Q: The target is a STAS/SEC14 domain-containing protein from Pseudomonadota: MIQVISAPEHVAAFHLAGTVTADDYDKIIPEVEEKLQNHEDIGILADLTGLEDMTGGALARDFQYGLGKLGEMHRFKRAAVISDKQWIKAATEIADKVFPQVEARVFQKDEKDQAMRWVSDIH

The starting minibinder is: GKIRRLFENLLNQIEDEGMREKIRTAAEEIYEIYMKYNGIEDEEDEEAEDAAWAAAFLVFFIYFL

Computed backbone of the complex, before any changes:
Amino acid sequence: MIQVISAPEHVAAFHLAGTVTADDYDKIIPEVEEKLQNHEDIGILADLTGLEDMTGGALARDFQYGLGKLGEMHRFKRAAVISDKQWIKAATEIADKVFPQVEARVFQKDEKDQAMRWVSDIH
Amino acid sequence: GKIRRLFENLLNQIEDEGMREKIRTAAEEIYEIYMKYNGIEDEEDEEAEDAAWAAAFLVFFIYFL
Repeated sequence: MIQVISAPEHVAAFHLAGTVTADDYDKIIPEVEEKLQNHEDIGILADLTGLEDMTGGALARDFQYGLGKLGEMHRFKRAAVISDKQWIKAATEIADKVFPQVEARVFQKDEKDQAMRWVSDIH
Repeated sequence: GKIRRLFENLLNQIEDEGMREKIRTAAEEIYEIYMKYNGIEDEEDEEAEDAAWAAAFLVFFIYFL
């Protein structure tokens, strides 16, 4: 399941819970595209605290969308991830080296307000 | 496992060899981090292998949103 979270107009924010499917991911694409249409640079917030599983279909849909955005990664200025899992923090540090244009930070589940403020502070 | 094969098939769609190899290398490192943090030592367990590859996918999911 994916829910769109209330956020500033230049931030696309999502809560992922339970099992995320390809149909759930189709809710993400229109939200991100709307933000990109209206703002040169956007922030992304992903709340993973309820996430249990992702299907291969969801993973594939996301990867294919990302392939189309490789030339536009500079427009995703900041990415905030909300998770208490230590491996996610370590893994995010590795992935950030691949996409240095994106400033990524992991926040704990009691830091959701901090995550939103940080990801919104882009120029 | 089938998640690894899915990842490889999608990687092969990237024409830029440099970018493809950066993503592959990072995914392999994330795979090892997941296995280490979850105490998984048996790489012949297909379910554990697929979970570790799904974890690597998930991290890139965040950047590809």

A: All structures and binding effects here are computed, not measured.

Q: Do the binder changes Asp50→Asn and Phe57→Met help or harm binding?

A: They help predicted binding, and this mutant becomes the baseline, the design that changes are made on and compared with. Flexible Met57 keeps the ring's contacts with target Leu59 and Phe63, while binder Leu58 gains target Met54. Position 50 has no steady contact either way, but neither change can take sole credit.

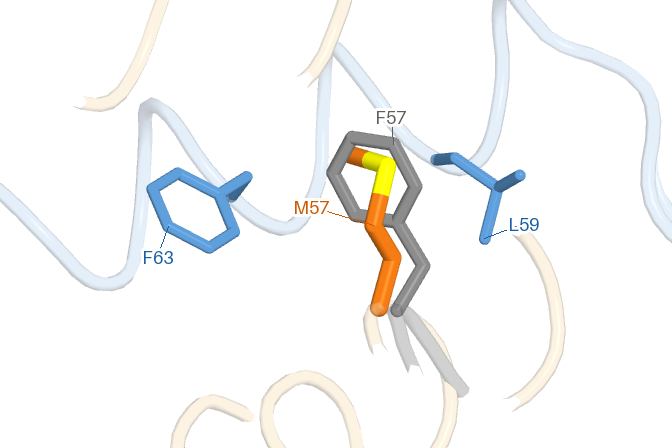
Phe57→Met, with the old side chain gray, the new one orange, and target Leu59 and Phe63 blue. In every panel, a dashed line is a polar contact in that particular model; the discussion ignores those that don't recur across predictions.

Q: Does the mutant with Lys36→Glu and Tyr37→Ile gain or lose affinity?

A: It loses predicted affinity, so the baseline stands. Ile37 still meets target Gln86 and Trp87, but binder Ile33 loses Trp87. Position 36 stays outside the interface. Tyrosine's broad ring may cover this patch better.

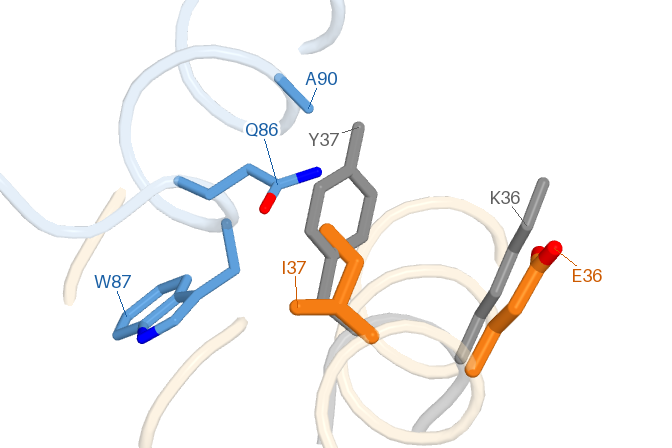
Tyr37→Ile and Lys36→Glu, with target Gln86, Trp87 and Ala90.

Q: What do Leu10→Ser and Ile33→Ala do to affinity?

A: They lower computed affinity and are dropped. Leu10 touches target Ala60, Phe63 and Gln64, whereas serine keeps only Phe63. Ala33 loses target Ile94 and only grazes Trp87 and Ala90. Both smaller side chains probably bury less hydrophobic surface.

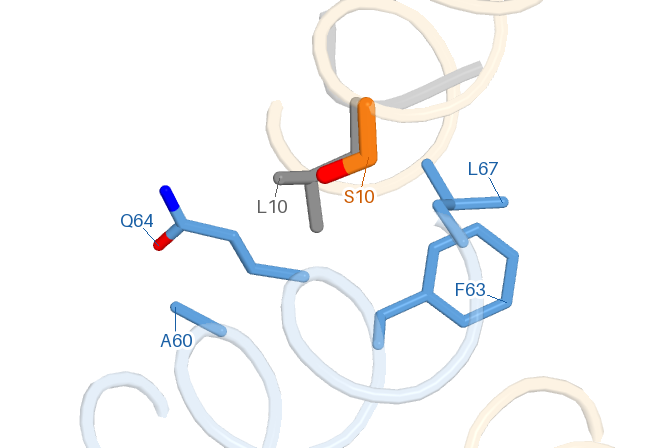
Leu10→Ser, with target Ala60, Phe63, Gln64 and Leu67.

Q: After Leu6→Tyr and Leu10→Phe, does the binder attach better?

A: No, it is predicted to attach less well, so both leucines stay. Tyr6 keeps target Ala60 but loses Gly56. Phe10 keeps target Phe63 but trades Ala60 and Gln64 for Leu67. Rigid rings may follow this helix less closely.

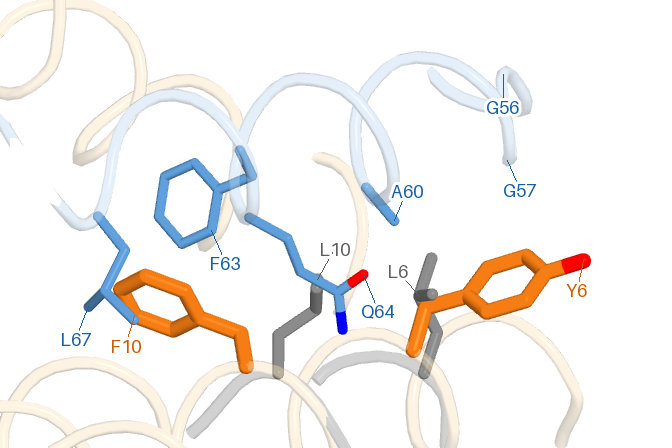
Leu6→Tyr and Leu10→Phe, with target Gly56, Ala60, Phe63 and Leu67.

Q: How would binding shift with Phe7→Trp and Ile23→Arg?

A: It is expected to weaken greatly, and neither is kept. Position 7 retains target Phe63, though binder Phe64 loses it. Arg23 rests against target Val98 and Phe99, which isoleucine only brushes. Placing a charge on that nonpolar patch may be costly.

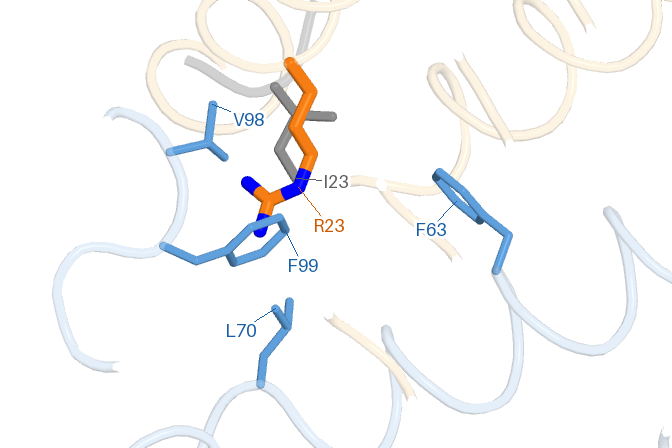
Ile23→Arg, with target Phe63, Leu70, Val98 and Phe99.

Q: What would you expect Leu65→Pro to do to binding?

A: I expect it to strengthen binding, and Pro65 joins the baseline. This terminal residue keeps target Ile44, gives up Ile28 and gains a hydrogen bond from its backbone to target Tyr25. That bond, or proline's rigidity, may outweigh contacts lost by binder Phe61 and Phe64.

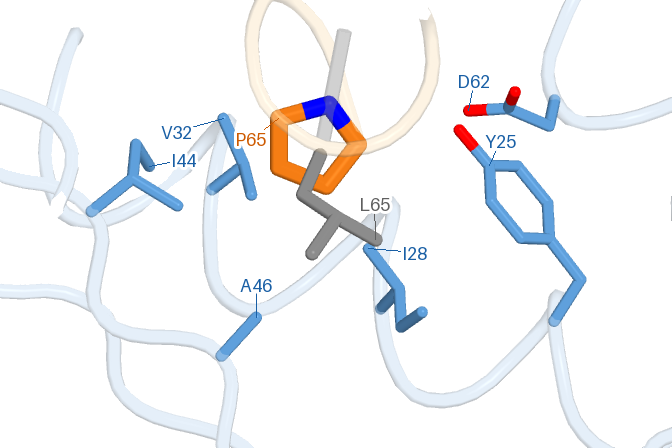
Leu65→Pro, with target Tyr25, Ile28 and Ile44.

Q: Does Ile23→Lys help or harm binding?

A: It harms predicted binding severely and is dropped. Ile23 lies against target Phe99, but the lysine mutant cannot be placed reliably, so its contacts are unknown. As with arginine, charge seems to suit this site poorly.

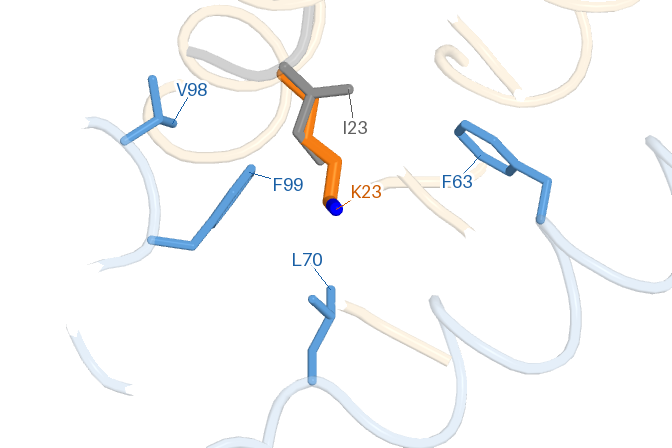
Ile23→Lys, with target Phe63, Leu70, Val98 and Phe99.

Q: Does the mutant with Ala55→Arg and Tyr63→Lys gain or lose affinity?

A: It loses modelled affinity and is set aside. Binder Tyr63 hydrogen-bonds to target Asp96 and to the backbone of Thr92 and Asp96. Lysine touches target Ala79, Thr92 and Ala104 without those bonds. Arg55 adds a salt bridge to target Asp53 and a hydrogen bond to Glu52's backbone, apparently too little compensation.

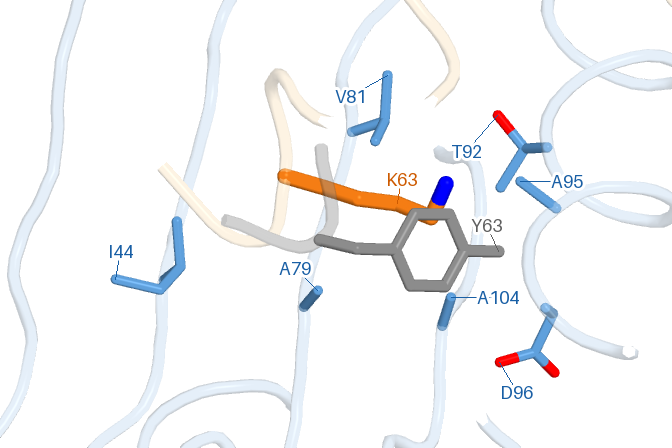
Tyr63→Lys, with target Ala79, Thr92, Asp96 and Ala104.

Q: What do Tyr63→Glu and Phe64→Asn do to affinity?

A: They lower predicted affinity sharply, so both rings stay. Glu63 hydrogen-bonds to target Thr92 but loses tyrosine's contacts with Ala95, Asp96, Phe99, Val102 and Ala104. Asn64 keeps target Met73 and Phe99 but loses Gly66. These largely nonpolar surroundings probably cannot repay stripping water from two polar groups.

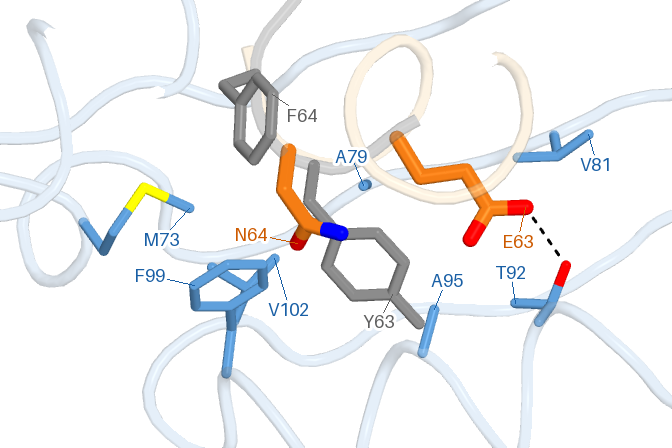
Tyr63→Glu and Phe64→Asn, with target Met73, Val81, Thr92 and Phe99.

Q: After Leu58→Ala and Tyr63→Phe, does the binder attach better?

A: No, about as before in the prediction, so the baseline stands. Ala58 loses target Leu51 and only skims Met54 and Leu59. Phe63 of the binder meets target Ala79 and Thr92 without hydrogen bonds, suggesting that tyrosine's are dispensable. The contacts don't explain why these losses are tolerated.

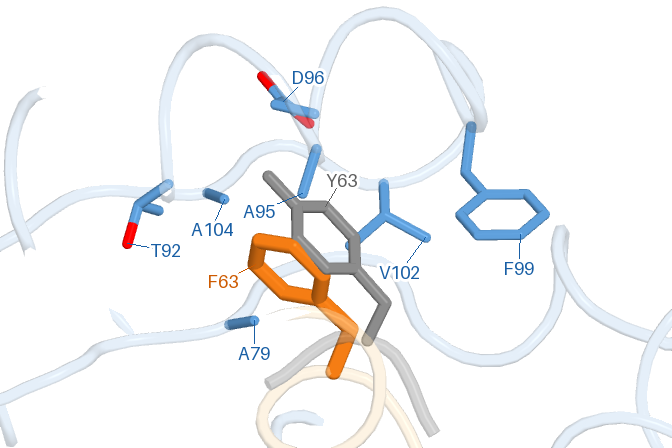
Tyr63→Phe, with target Ala79, Thr92, Asp96 and Phe99.

Q: How would binding shift with Ala55→Ile and Phe64→Ile?

A: It is predicted to weaken greatly, and neither is kept. Position 55 still touches target Trp87, and position 64 target Gly66, Met73 and Phe99. Binder Leu58 loses target Leu51, but the contacts hardly explain so large a drop. Isoleucine's branching near the backbone may fit poorly at either site.

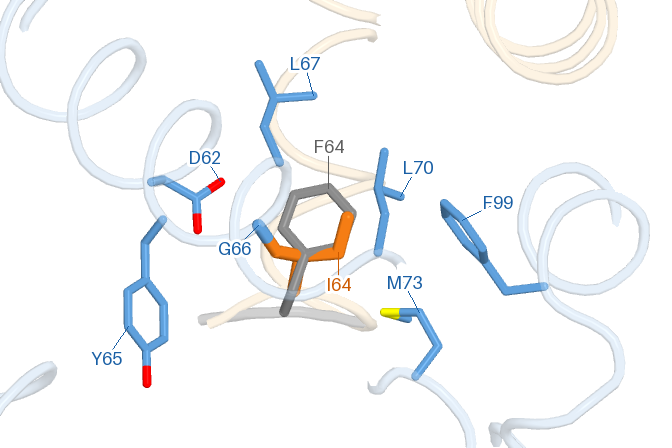
Phe64→Ile, with target Gly66, Met73 and Phe99.

Q: What would you expect from Ile62→Trp and Tyr63→His?

A: Weaker predicted binding, so both are dropped. Position 62 trades target Val81 for Leu48, while His63 loses tyrosine's hydrogen bonds and merely grazes target Val102. Binder Phe64 and Pro65 lose target Met73 and Ile44 respectively, perhaps because bulky tryptophan displaces the binder's tail.

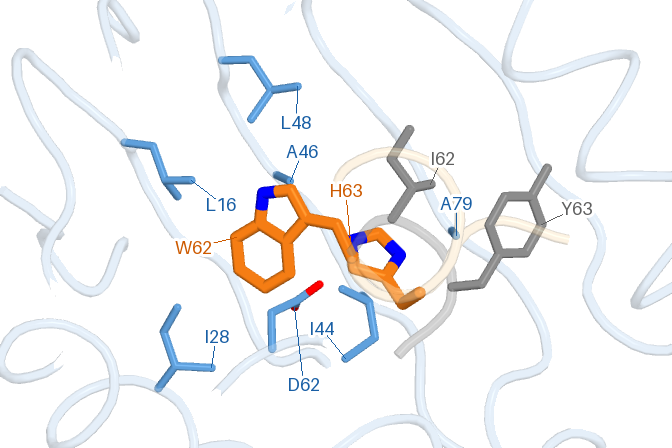
Ile62→Trp and Tyr63→His, with target Ile44, Leu48 and Ala79.

Q: Does Glu44→Asp help or harm binding?

A: Neither, really, in the prediction, and Glu44 stays. The change shortens a binder loop side chain while keeping its charge, and neither version makes lasting contact with the target.

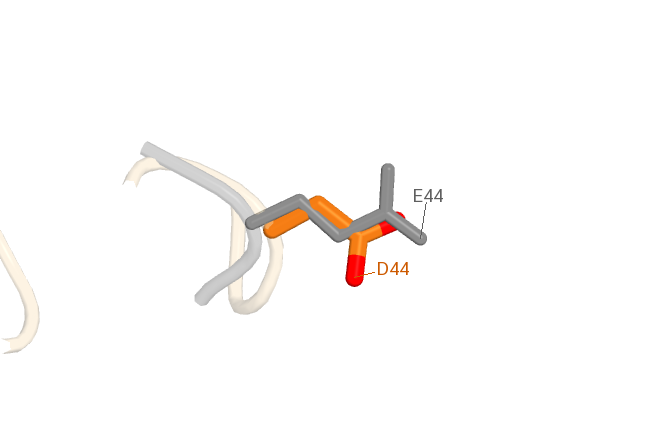
Glu44→Asp, with no target residue close enough to draw.

Q: Does the mutant with Met57→Phe and Pro65→Leu gain or lose affinity?

A: It loses computed affinity, so the baseline holds. Both changes restore starting residues. Position 57 keeps target Leu59 and Phe63, while Leu65 adds target Ile28 and Ala46 but loses the hydrogen bond to Tyr25. This fits proline's earlier benefit, without isolating methionine's role.

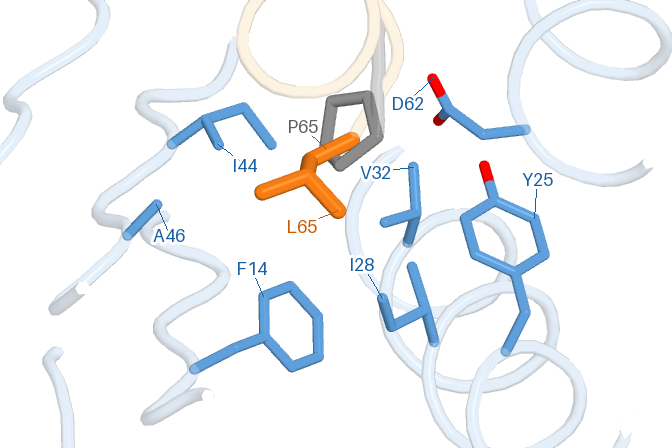
Pro65→Leu, with target Tyr25, Ile28, Ile44 and Ala46.

Q: What do Ile23→Met and Phe61→Met do to affinity?

A: They raise predicted affinity, and both enter the baseline. Met23 reaches target Phe63 as well as Phe99. Met61 keeps target Asp62 but exchanges Leu16, Tyr25 and Ile28 for Leu59 and Phe63. Flexible, uncharged side chains may settle better around target Phe63, though their separate effects are unknown.

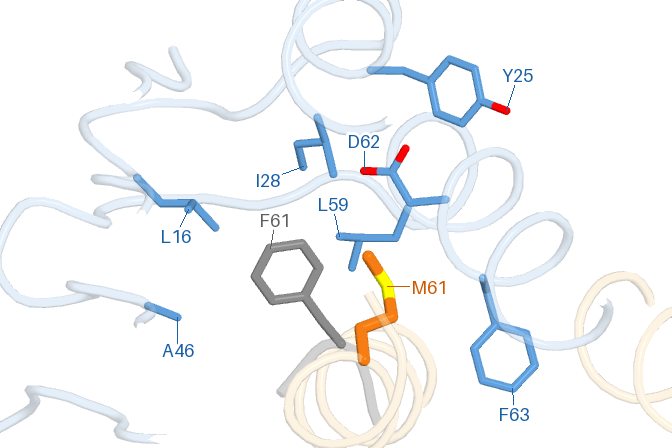
Phe61→Met, with target Leu16, Tyr25, Leu59, Asp62 and Phe63.

Q: After Ile14→Trp and Met19→Tyr, does the binder attach better?

A: No, it attaches less well in the model, and neither is kept. Trp14 retains target Leu67 and Leu70, and Tyr19 sits more firmly against target Val98 and Phe99. However, binder Tyr37, Met57 and Leu58 lose contacts, so the added bulk may shift the binder.

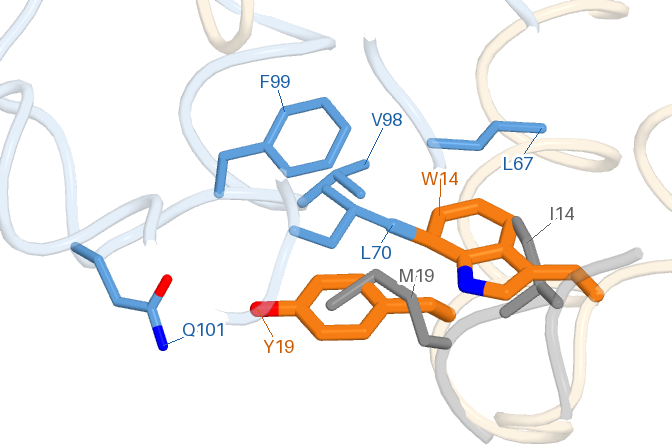
Ile14→Trp and Met19→Tyr, with target Leu67, Leu70, Val98 and Phe99.

Q: Which design is best overall?

A: The one carrying Ile23→Met, Asp50→Asn, Phe57→Met, Phe61→Met and Leu65→Pro. Its interface is confidently modelled, and its predicted binding is far better than the starting design's: GKIRRLFENLLNQIEDEGMREKMRTAAEEIYEIYMKYNGIEDEEDEEAENAAWAAAMLVFMIYFP

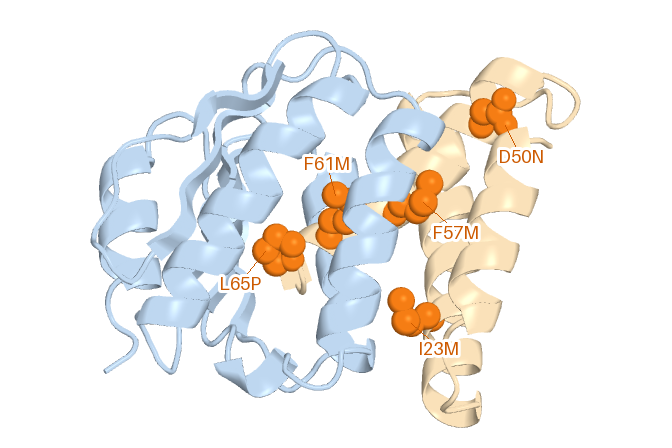
The final complex, with the target pale blue, the binder pale orange and changed side chains as orange spheres.

Q: What does this target want from a binder?

A: The predictions favor a broad, mostly hydrophobic surface. Binder Phe7, Leu10, Met23, Met57, Phe60, Met61 and Phe64 surround target Phe63, while binder Ile33, Tyr34, Tyr37 and Ala55 cover target Trp87.

On the binder, they favor leucines at 6 and 10, methionines at 23, 57 and 61, tyrosine or phenylalanine at 63, phenylalanine at 64 and proline at 65. That proline ends up against target Val32, Ile44 and Phe76 without its Tyr25 bond, so its shape may matter more than that bond.

They disfavor positive charge at 23, charge at 63, small residues at 10 and 33, and extra bulk at 14, 19, 55 and 62. Most of these preferences come from paired changes, so the clearest are to keep proline at 65 and avoid lysine at 23.